# Ranking minibinder mutants against anthranilate synthase

The target was anthranilate synthase from Actinomycetes, possibly a single domain of it: MSARIVLIDNQDSFVYNLVDALAVAGFEYVVYRNTIEPKVVFDYKPDLIVLSPGPGHPLEAGSMMEIIKQAYGTIPILGICLGFQALLEHFGGDVRPVGPVHGVSDIMELTEEGVASGLFEGLTIDSGPDLPGVIGTKVPVARYHSLGCTDIPEALLSLATCTSDAGTVTMAARTRDNMAIGLQFHPESVLTPSGPHIINRCVEALSTTSTQPAAKPSNADATHKADTADTKE

The starting design was a 74-residue minibinder: QDPSVEEQERRFLDSFMGELRQLLKWAEENRDDEKKLREVRDFLIRFVPQFARSYEHFLKMAGDPYDQVLTSDQ

The two are predicted to dock like this:
Amino acid sequence: MSARIVLIDNQDSFVYNLVDALAVAGFEYVVYRNTIEPKVVFDYKPDLIVLSPGPGHPLEAGSMMEIIKQAYGTIPILGICLGFQALLEHFGGDVRPVGPVHGVSDIMELTEEGVASGLFEGLTIDSGPDLPGVIGTKVPVARYHSLGCTDIPEALLSLATCTSDAGTVTMAARTRDNMAIGLQFHPESVLTPSGPHIINRCVEALSTTSTQPAAKPSNADATHKADTADTKE
Amino acid sequence: QDPSVEEQERRFLDSFMGELRQLLKWAEENRDDEKKLREVRDFLIRFVPQFARSYEHFLKMAGDPYDQVLTSDQ
């Protein structure tokens, strides 16, 4: 039984790539504009809400902040670019200008928490069969943003950053209660080579958080209990 | 208020053209590096089908206003 996903479209020109990622993975989904009445979102009974990229400041993106306020703690949330910035605002973070977007793609550096998350396993460019035993930390991503966060709220754990002359920007984060994941980069862009894998893993990680986390990121830890033999990412 | 279907299509195509231009710039800057050109080939193999499917999703969403549901075919 796949997760029921609501995708909130913040009038993003890349939203159709994000829809494609959900469709190719076989997820059940519905797309609403950010002007949707929040009641309609919750009447759909989603297992997960995905917040798309979009222009402008997250506080000005229709009903998105109200949807976050009503969903958080009950329905997991994946926020992408503008959607991540909305999560930052919800938790009291400071979303501000962090400089212009760079070239075709950029390399983000995984934190210890990012490596441990399993979300990027096997997707690093500084690892692979030619480097046996090396756990990489470098993931290529597409950046199309001028706003970001350098001081993330206590509720969030940084999973990845980009270092620039202007400072260190948080590029991926997860809430400590595992009810939300935010990505500042664009996993839906063709310029993020591992984007579909990252989206799928985020959706699966958030879909298993609600009642009993399946022990899938723990390979050997599956021995402590039961029914961890099922798939995983 | 919502942009016209024509404006939505133009924005979608502009974004696609922007990504394609960046990919081609990458390829030109690295044309003497066989490993990087292989990465460009791999992107193109994925890019063309993804663009075609994404355009199909646009056409479905434009023909069915956002206030109504675009759902997976399951």

The binder's first helix lay against target Ser13, Phe14 and Tyr16 and the loop around Val190. Its second helix ran from that loop along the target helix carrying Tyr16, Val19 and Asp20. A short binder strand paired with the target strand at Tyr29 and Val31, while two binder loops approached target Arg33.

All structures and binding outcomes here were computed, not measured. Each mutant was made from, and compared with, the working design, meaning the best sequence up to that point.

## 1. R46P and F58P

Both mutations put proline in the binder's second helix, where Arg46 grazed target Pro193 and Phe58 rested against target Tyr16. The pair was predicted to be very damaging, and no reliable complex emerged. Proline lacks the backbone NH that a helix needs for hydrogen bonding, so either substitution could have disrupted the fold.

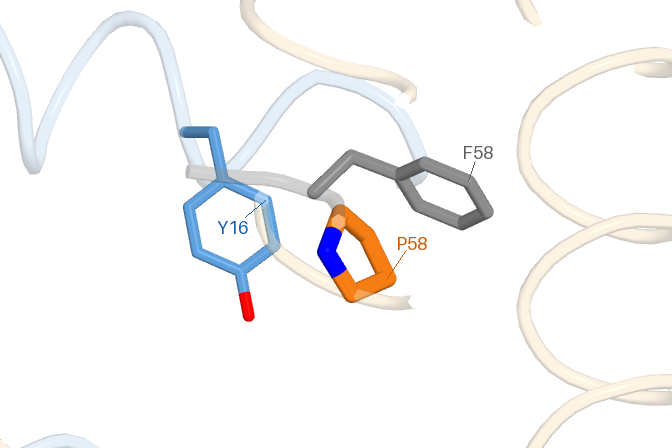
F58P beside target Tyr16, with the old side chain in gray, the new one in orange and the target in blue. Here and below, any dashes link polar atoms that lie close in one sampled model; a bond that most other predictions lack is treated as absent in the text.

## 2. D2W

Asp2, in the binder's N-terminal loop, formed a salt bridge with target Arg33. With tryptophan there, predicted affinity was much higher, and this became the working design. Trp2 gave up the salt bridge but lay against target Asp9, Gln11 and Arg33, and its broad ring probably buried more surface. Elsewhere, binder Gln22 gained a hydrogen bond to the backbone of target Gly103.

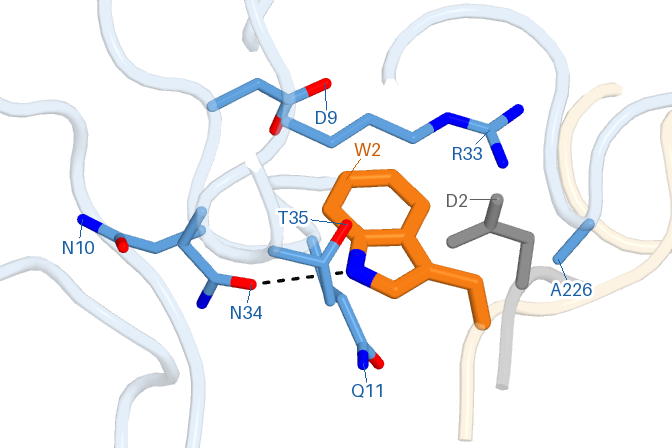
D2W near target Asp9, Gln11 and Arg33, with the old binder laid onto the new pose.

## 3. E6Y

Glu6, in the binder's first helix, had no consistent contact with the target. The tyrosine mutant was far inferior by the score and could not be placed with confidence. The contacts do not explain why.

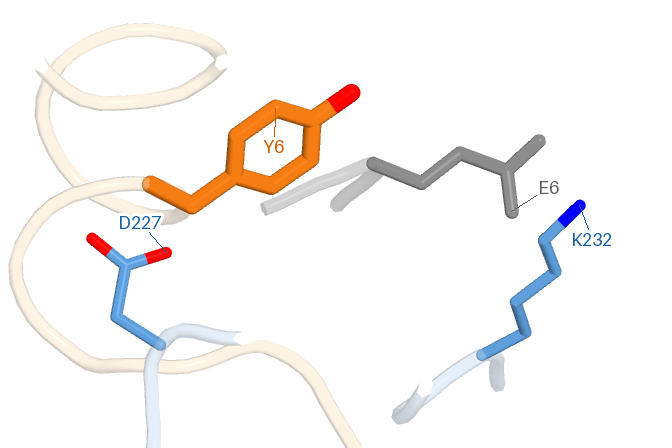
E6Y laid onto the earlier design's pose, with target Asp227 and Lys232.

## 4. E7R

This mutation reversed the charge of neighboring binder Glu7, which also lacked a lasting partner on the target. It was predicted to impair binding severely. Arg7 stayed clear of the target too, so any explanation, such as altered charge balance along the helix, is a guess.

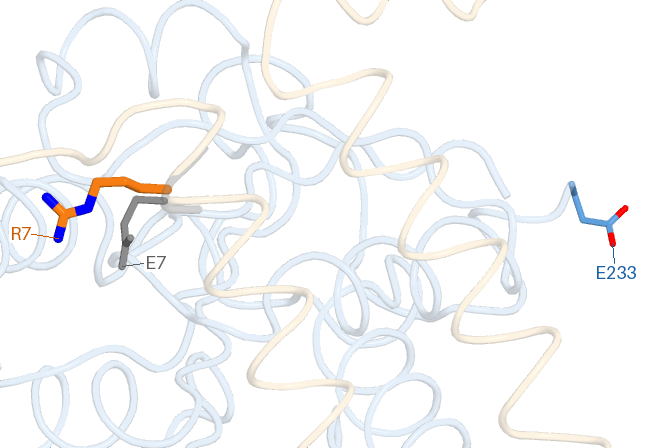
E7R shown with target Glu233.

## 5. H57I

His57, in the binder's second helix, touched target Tyr16, Val19 and Asp20 and hydrogen-bonded to Asp20. Isoleucine was predicted to be helpful and was carried forward. Ile57 met the same residues without the hydrogen bond, suggesting that nonpolar bulk suited this patch. Binder Asp67 also gained hydrogen bonds to target Thr35 and the Arg33 backbone, while binder Ser54 lost its bond to the backbone of target Tyr16.

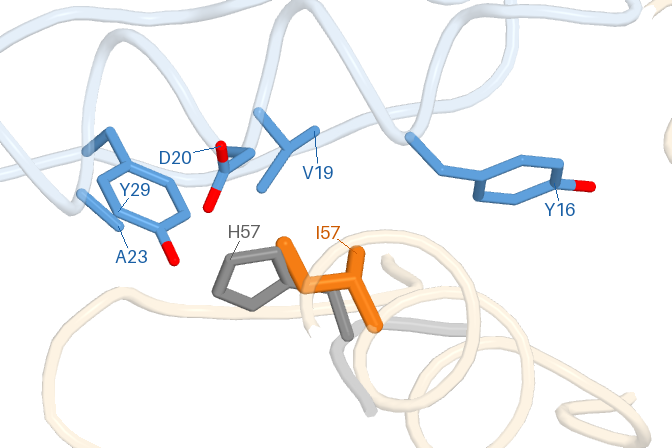
H57I among target Tyr16, Val19 and Asp20.

## 6. Q8M and F12L

In the binder's first helix, Gln8 brushed target Tyr16 and Arg33, and Phe12 sat against target Phe14 and Tyr16. Predicted affinity was much lower with both replaced. Met8 remained peripheral, and Leu12 kept Tyr16 but lost Phe14. The backbone bond between binder Asp67 and target Arg33 also disappeared. This mutant alone could not show which mutation was responsible.

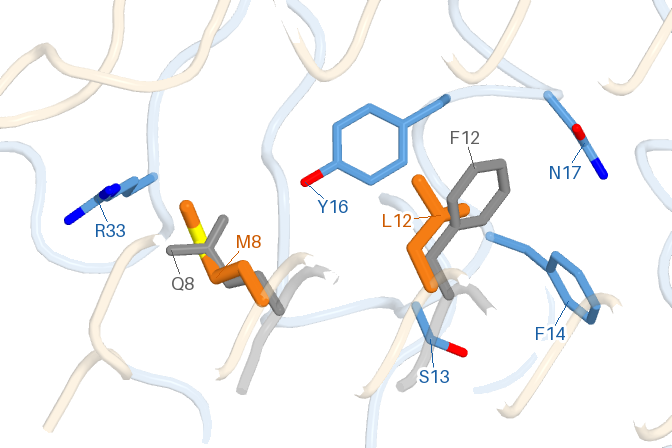
F12L and Q8M with target Phe14, Tyr16 and Arg33.

## 7. R53P and L70I

Arg53, in the binder's second helix, made a salt bridge with target Asp20. Leu70, in its strand, touched target Tyr29 and paired with the Val31 backbone. The double mutation was predicted to be very harmful. Pro53 lost the salt bridge and may have distorted the helix, while Ile70 preserved the strand pairing but no longer reached Tyr29. The proline is the likelier culprit, though it was not tested alone.

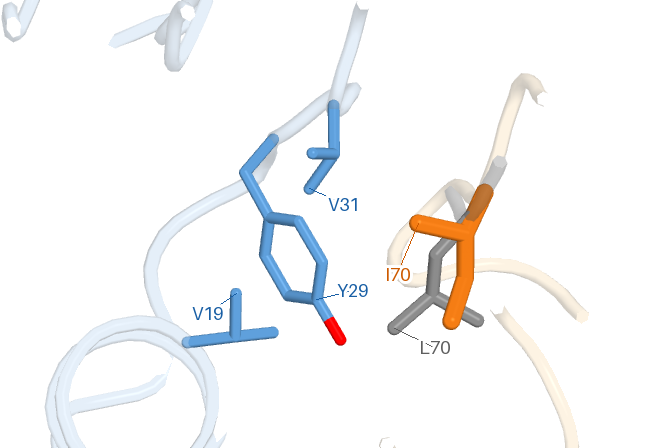
L70I beside target Val19, Tyr29 and Val31.

## 8. S15Y and S72I

Binder Ser15, in the first helix, hydrogen-bonded to target Ser13 and touched Phe14. Binder Ser72, just past the strand, contacted target Glu28 and bonded to the Tyr29 backbone. The mutant was inferior by the score. Tyr15 lay against target Ser13, Phe14 and Tyr144, and Ile72 against Tyr29, but both positions lost their hydrogen bonds. Added bulk apparently did not make up for them.

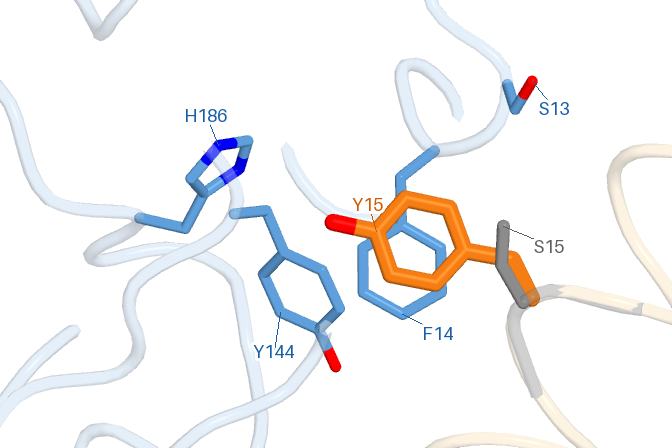
S15Y with target Ser13, Phe14 and Tyr144.

## 9. S54M and F58L

Ser54 and Phe58, a turn apart in the binder's second helix, both touched target Tyr16, and Ser54 hydrogen-bonded to target Asn17. Together, the replacements were predicted to impair binding. Both still reached Tyr16, but Met54 met Asn17 without a hydrogen bond. Losing that bond, the aromatic ring at 58, or both could account for the decline.

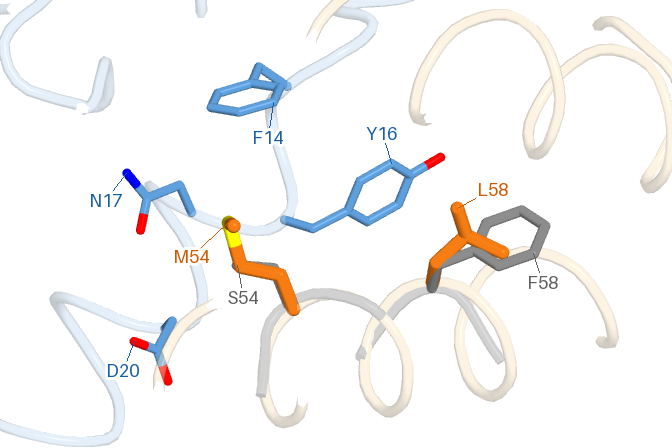
S54M and F58L near target Tyr16 and Asn17.

## 10. F58R

Here binder Phe58 alone was changed, exchanging the ring beside target Tyr16 for a charged side chain. Predicted affinity fell sharply. Arg58 still touched Tyr16, but binder Ser15, Gln22 and Asp67 lost hydrogen bonds to the target. A flexible, charged group was probably a poor substitute for the ring in seating the binder.

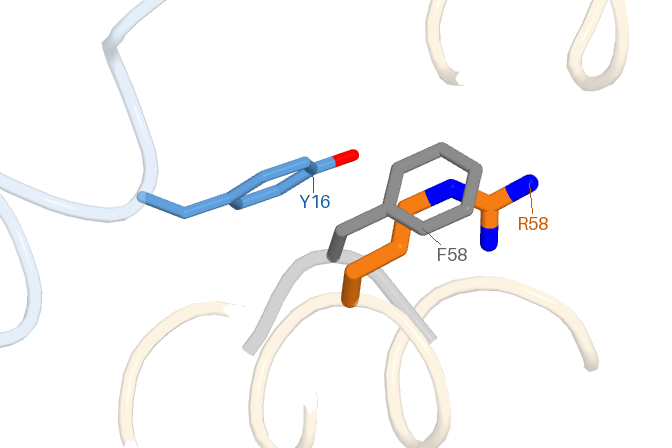
F58R next to target Tyr16.

## 11. S54A and S72N

These mutations replaced binder Ser54, which bonded to target Asn17, and binder Ser72, which bonded to the backbone of target Tyr29. The result was far inferior by the score, with no trustworthy binding arrangement to inspect. Both serines had lost their hydroxyl groups, a plausible cause, but their separate contributions remained unknown.

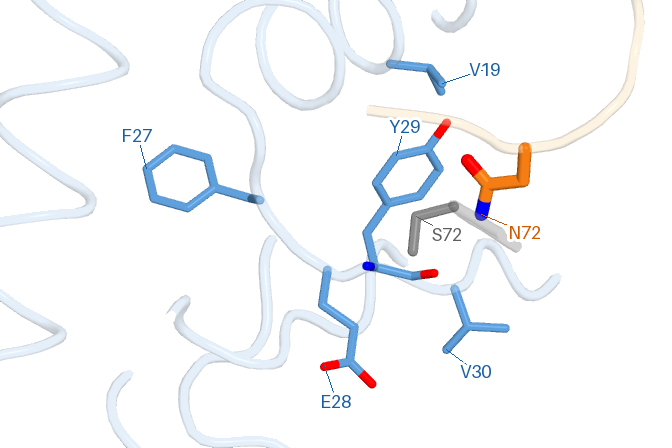
S72N laid onto the earlier design's pose, near target Glu28 and Tyr29.

## 12. D64Q

Asp64, in the loop after the binder's second helix, made only glancing contact with target Arg33. Glutamine was predicted to be advantageous and joined the working design. Gln64 formed a backbone hydrogen bond to Arg33, so the benefit may have come from a shift in the loop more than from direct side-chain contact.

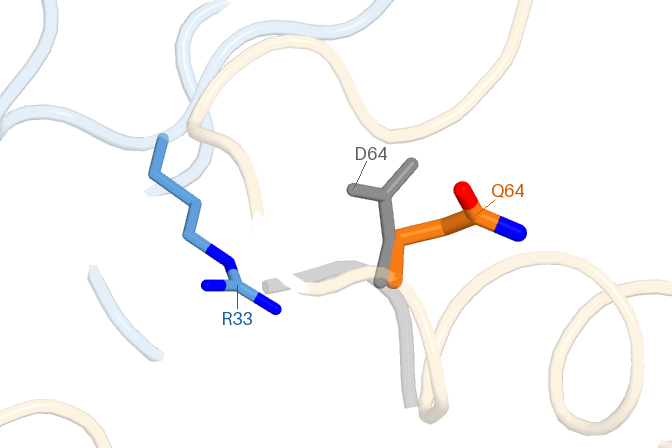
D64Q beside target Arg33.

## 13. Y66E

In the same binder loop, Tyr66 by now only skimmed target Arg33. Glutamate was predicted to be harmless but offered no clear gain, so tyrosine stayed. Glu66 was just as loosely engaged: placing a negative charge near Arg33 did not produce a salt bridge.

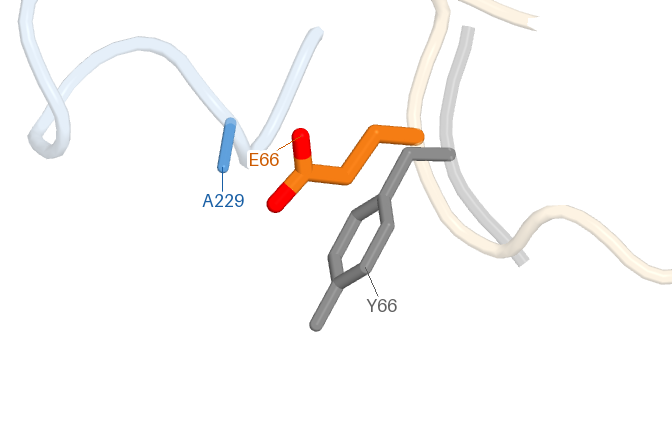
Y66E shown with target Ala229.

## 14. E19Y

Glu19, in the binder's first helix, nestled among target Phe14, Val190 and Leu191 and hydrogen-bonded to Tyr144 and Ser189. Predicted affinity was lower with tyrosine. Tyr19 retained the same partners, hydrogen bonds included, so the contacts leave the loss unexplained.

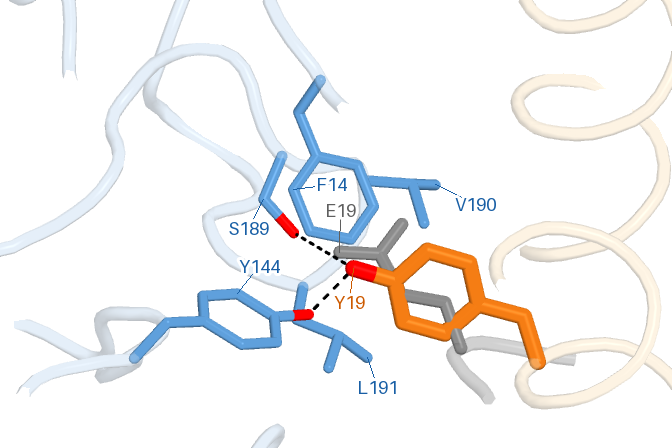
E19Y among target Phe14, Tyr144, Ser189, Val190 and Leu191.

## 15. W2E

Binder Trp2, which covered target Asp9, Gln11 and Arg33, was exchanged for glutamate. The change was predicted to be harmful. Glu2 made a salt bridge with Arg33, as aspartate had, but lost Asp9 and Gln11. Both acids thus ranked below tryptophan, suggesting that coverage mattered more here than charge pairing.

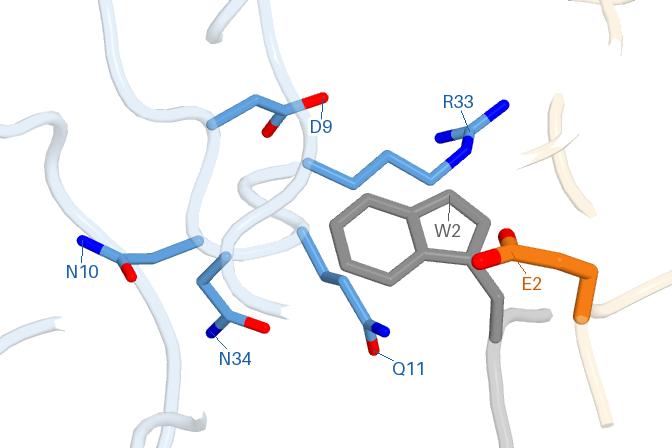
W2E with target Asp9, Gln11 and Arg33.

## 16. I57G

This mutation removed the side chain of binder Ile57 from its place against target Tyr16, Val19 and Asp20. It was predicted to be highly damaging. Gly57 retained only faint contact with Tyr16. Glycine probably left a gap that histidine and isoleucine had filled, and it may have loosened the helix as well.

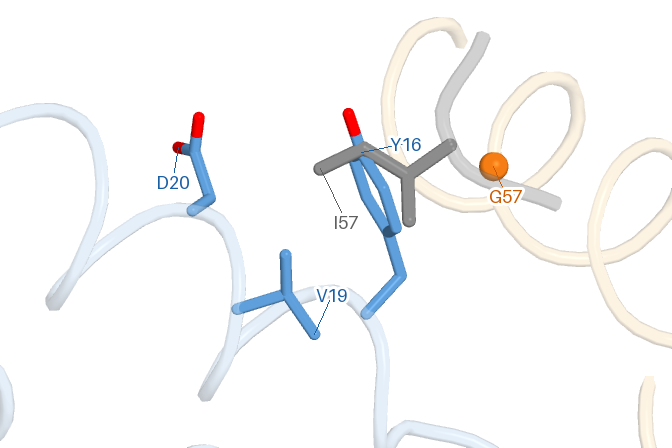
I57G facing target Tyr16, Val19 and Asp20.

## 17. F43L and Y66G

Phe43, in the binder's second helix, leaned on target Pro193, while binder Tyr66 sat at the fringe of target Arg33. The pair was predicted to improve binding, and both were kept. Leu43 reached target Val190 as well as Pro193, and the Gly66 backbone hydrogen-bonded to Arg33. Binder Arg46 and Ser54 gained bonds to the target backbone at Pro193 and Tyr16, respectively, although binder Gln22 lost its bond to Gly103. A closer leucine fit, a more pliable loop, or both may have helped.

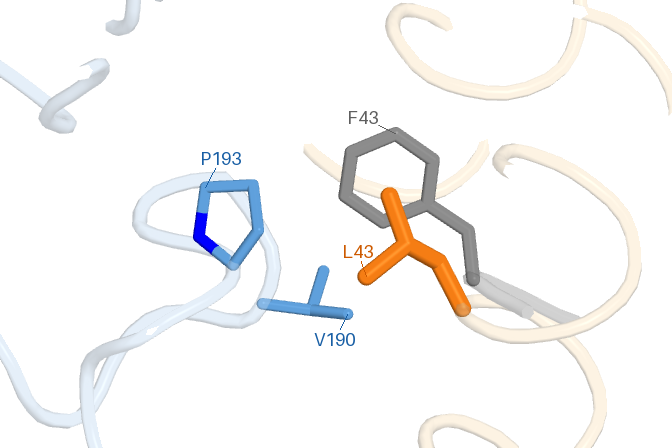
F43L beside target Val190 and Pro193.

## 18. F12L

Binder Phe12, lying against target Phe14 and Tyr16, was now changed to leucine on its own. The mutation was predicted to be tolerated, ranking about level, and the working design kept phenylalanine. Leu12 again held Tyr16 and lost Phe14. That points to Q8M, or the combination, as the problem in mutant 6, although the surrounding sequence had since changed.

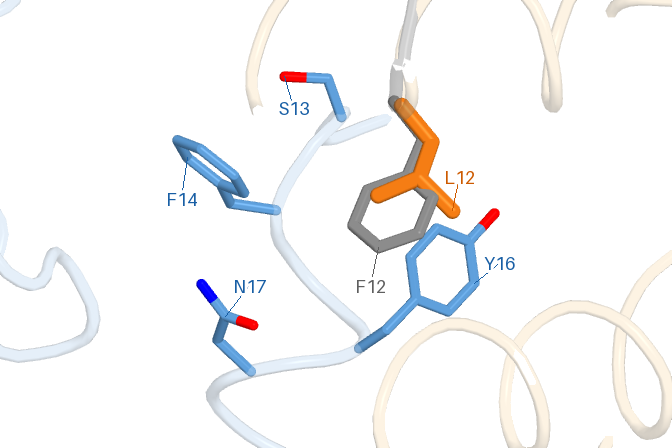
F12L near target Phe14 and Tyr16.

## What this target wants from a binder

The best design was mutant 17, which carried D2W, F43L, H57I, D64Q and Y66G and was far superior to the start by the score.

Its sequence was: QWPSVEEQERRFLDSFMGELRQLLKWAEENRDDEKKLREVRDLLIRFVPQFARSYEIFLKMAGQPGDQVLTSDQ

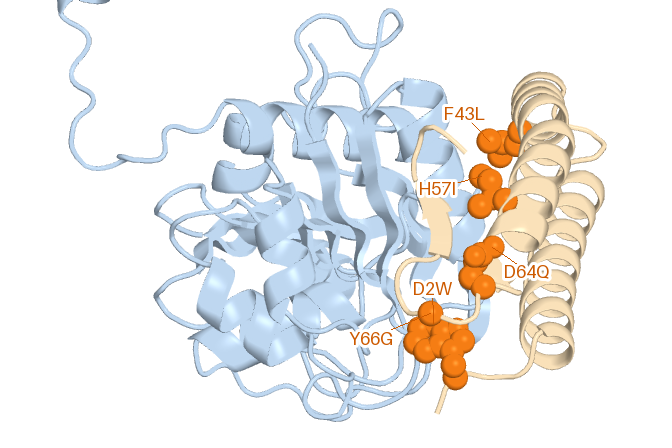
The final complex, with the target in pale blue, the binder in pale orange and the side chains that differ from the start as orange spheres.

In this confidently modelled interface, the predictions favored nonpolar bulk around target Tyr16 and Val19: isoleucine at binder position 57, phenylalanine at 58, and either phenylalanine or leucine at 12. At binder position 2, they favored tryptophan spread over target Asp9, Gln11 and Arg33.

They also favored keeping the polar partners. Binder Glu19 bonded to target Tyr144 and Ser189, and binder Arg53 paired with target Asp20. Small serines at binder positions 15, 54 and 72 bonded to target Ser13, Asn17 and the Tyr29 backbone, respectively, with Ser72 extending the strand pairing. The evidence for Arg53 and the serines came only from double mutants.

Near target Arg33, the preferred binder loop used backbone hydrogen bonds from Gln64, Gly66 and Asp67. Gly66 was favored jointly with binder Leu43, which covered target Val190 and Pro193.

The predictions argued against proline or glycine in the binder's second helix, arginine at 58, an acid at 2 and tyrosine at 19. They also favored leaving binder Glu6 and Glu7 in place, even though neither had a steady hold on the target.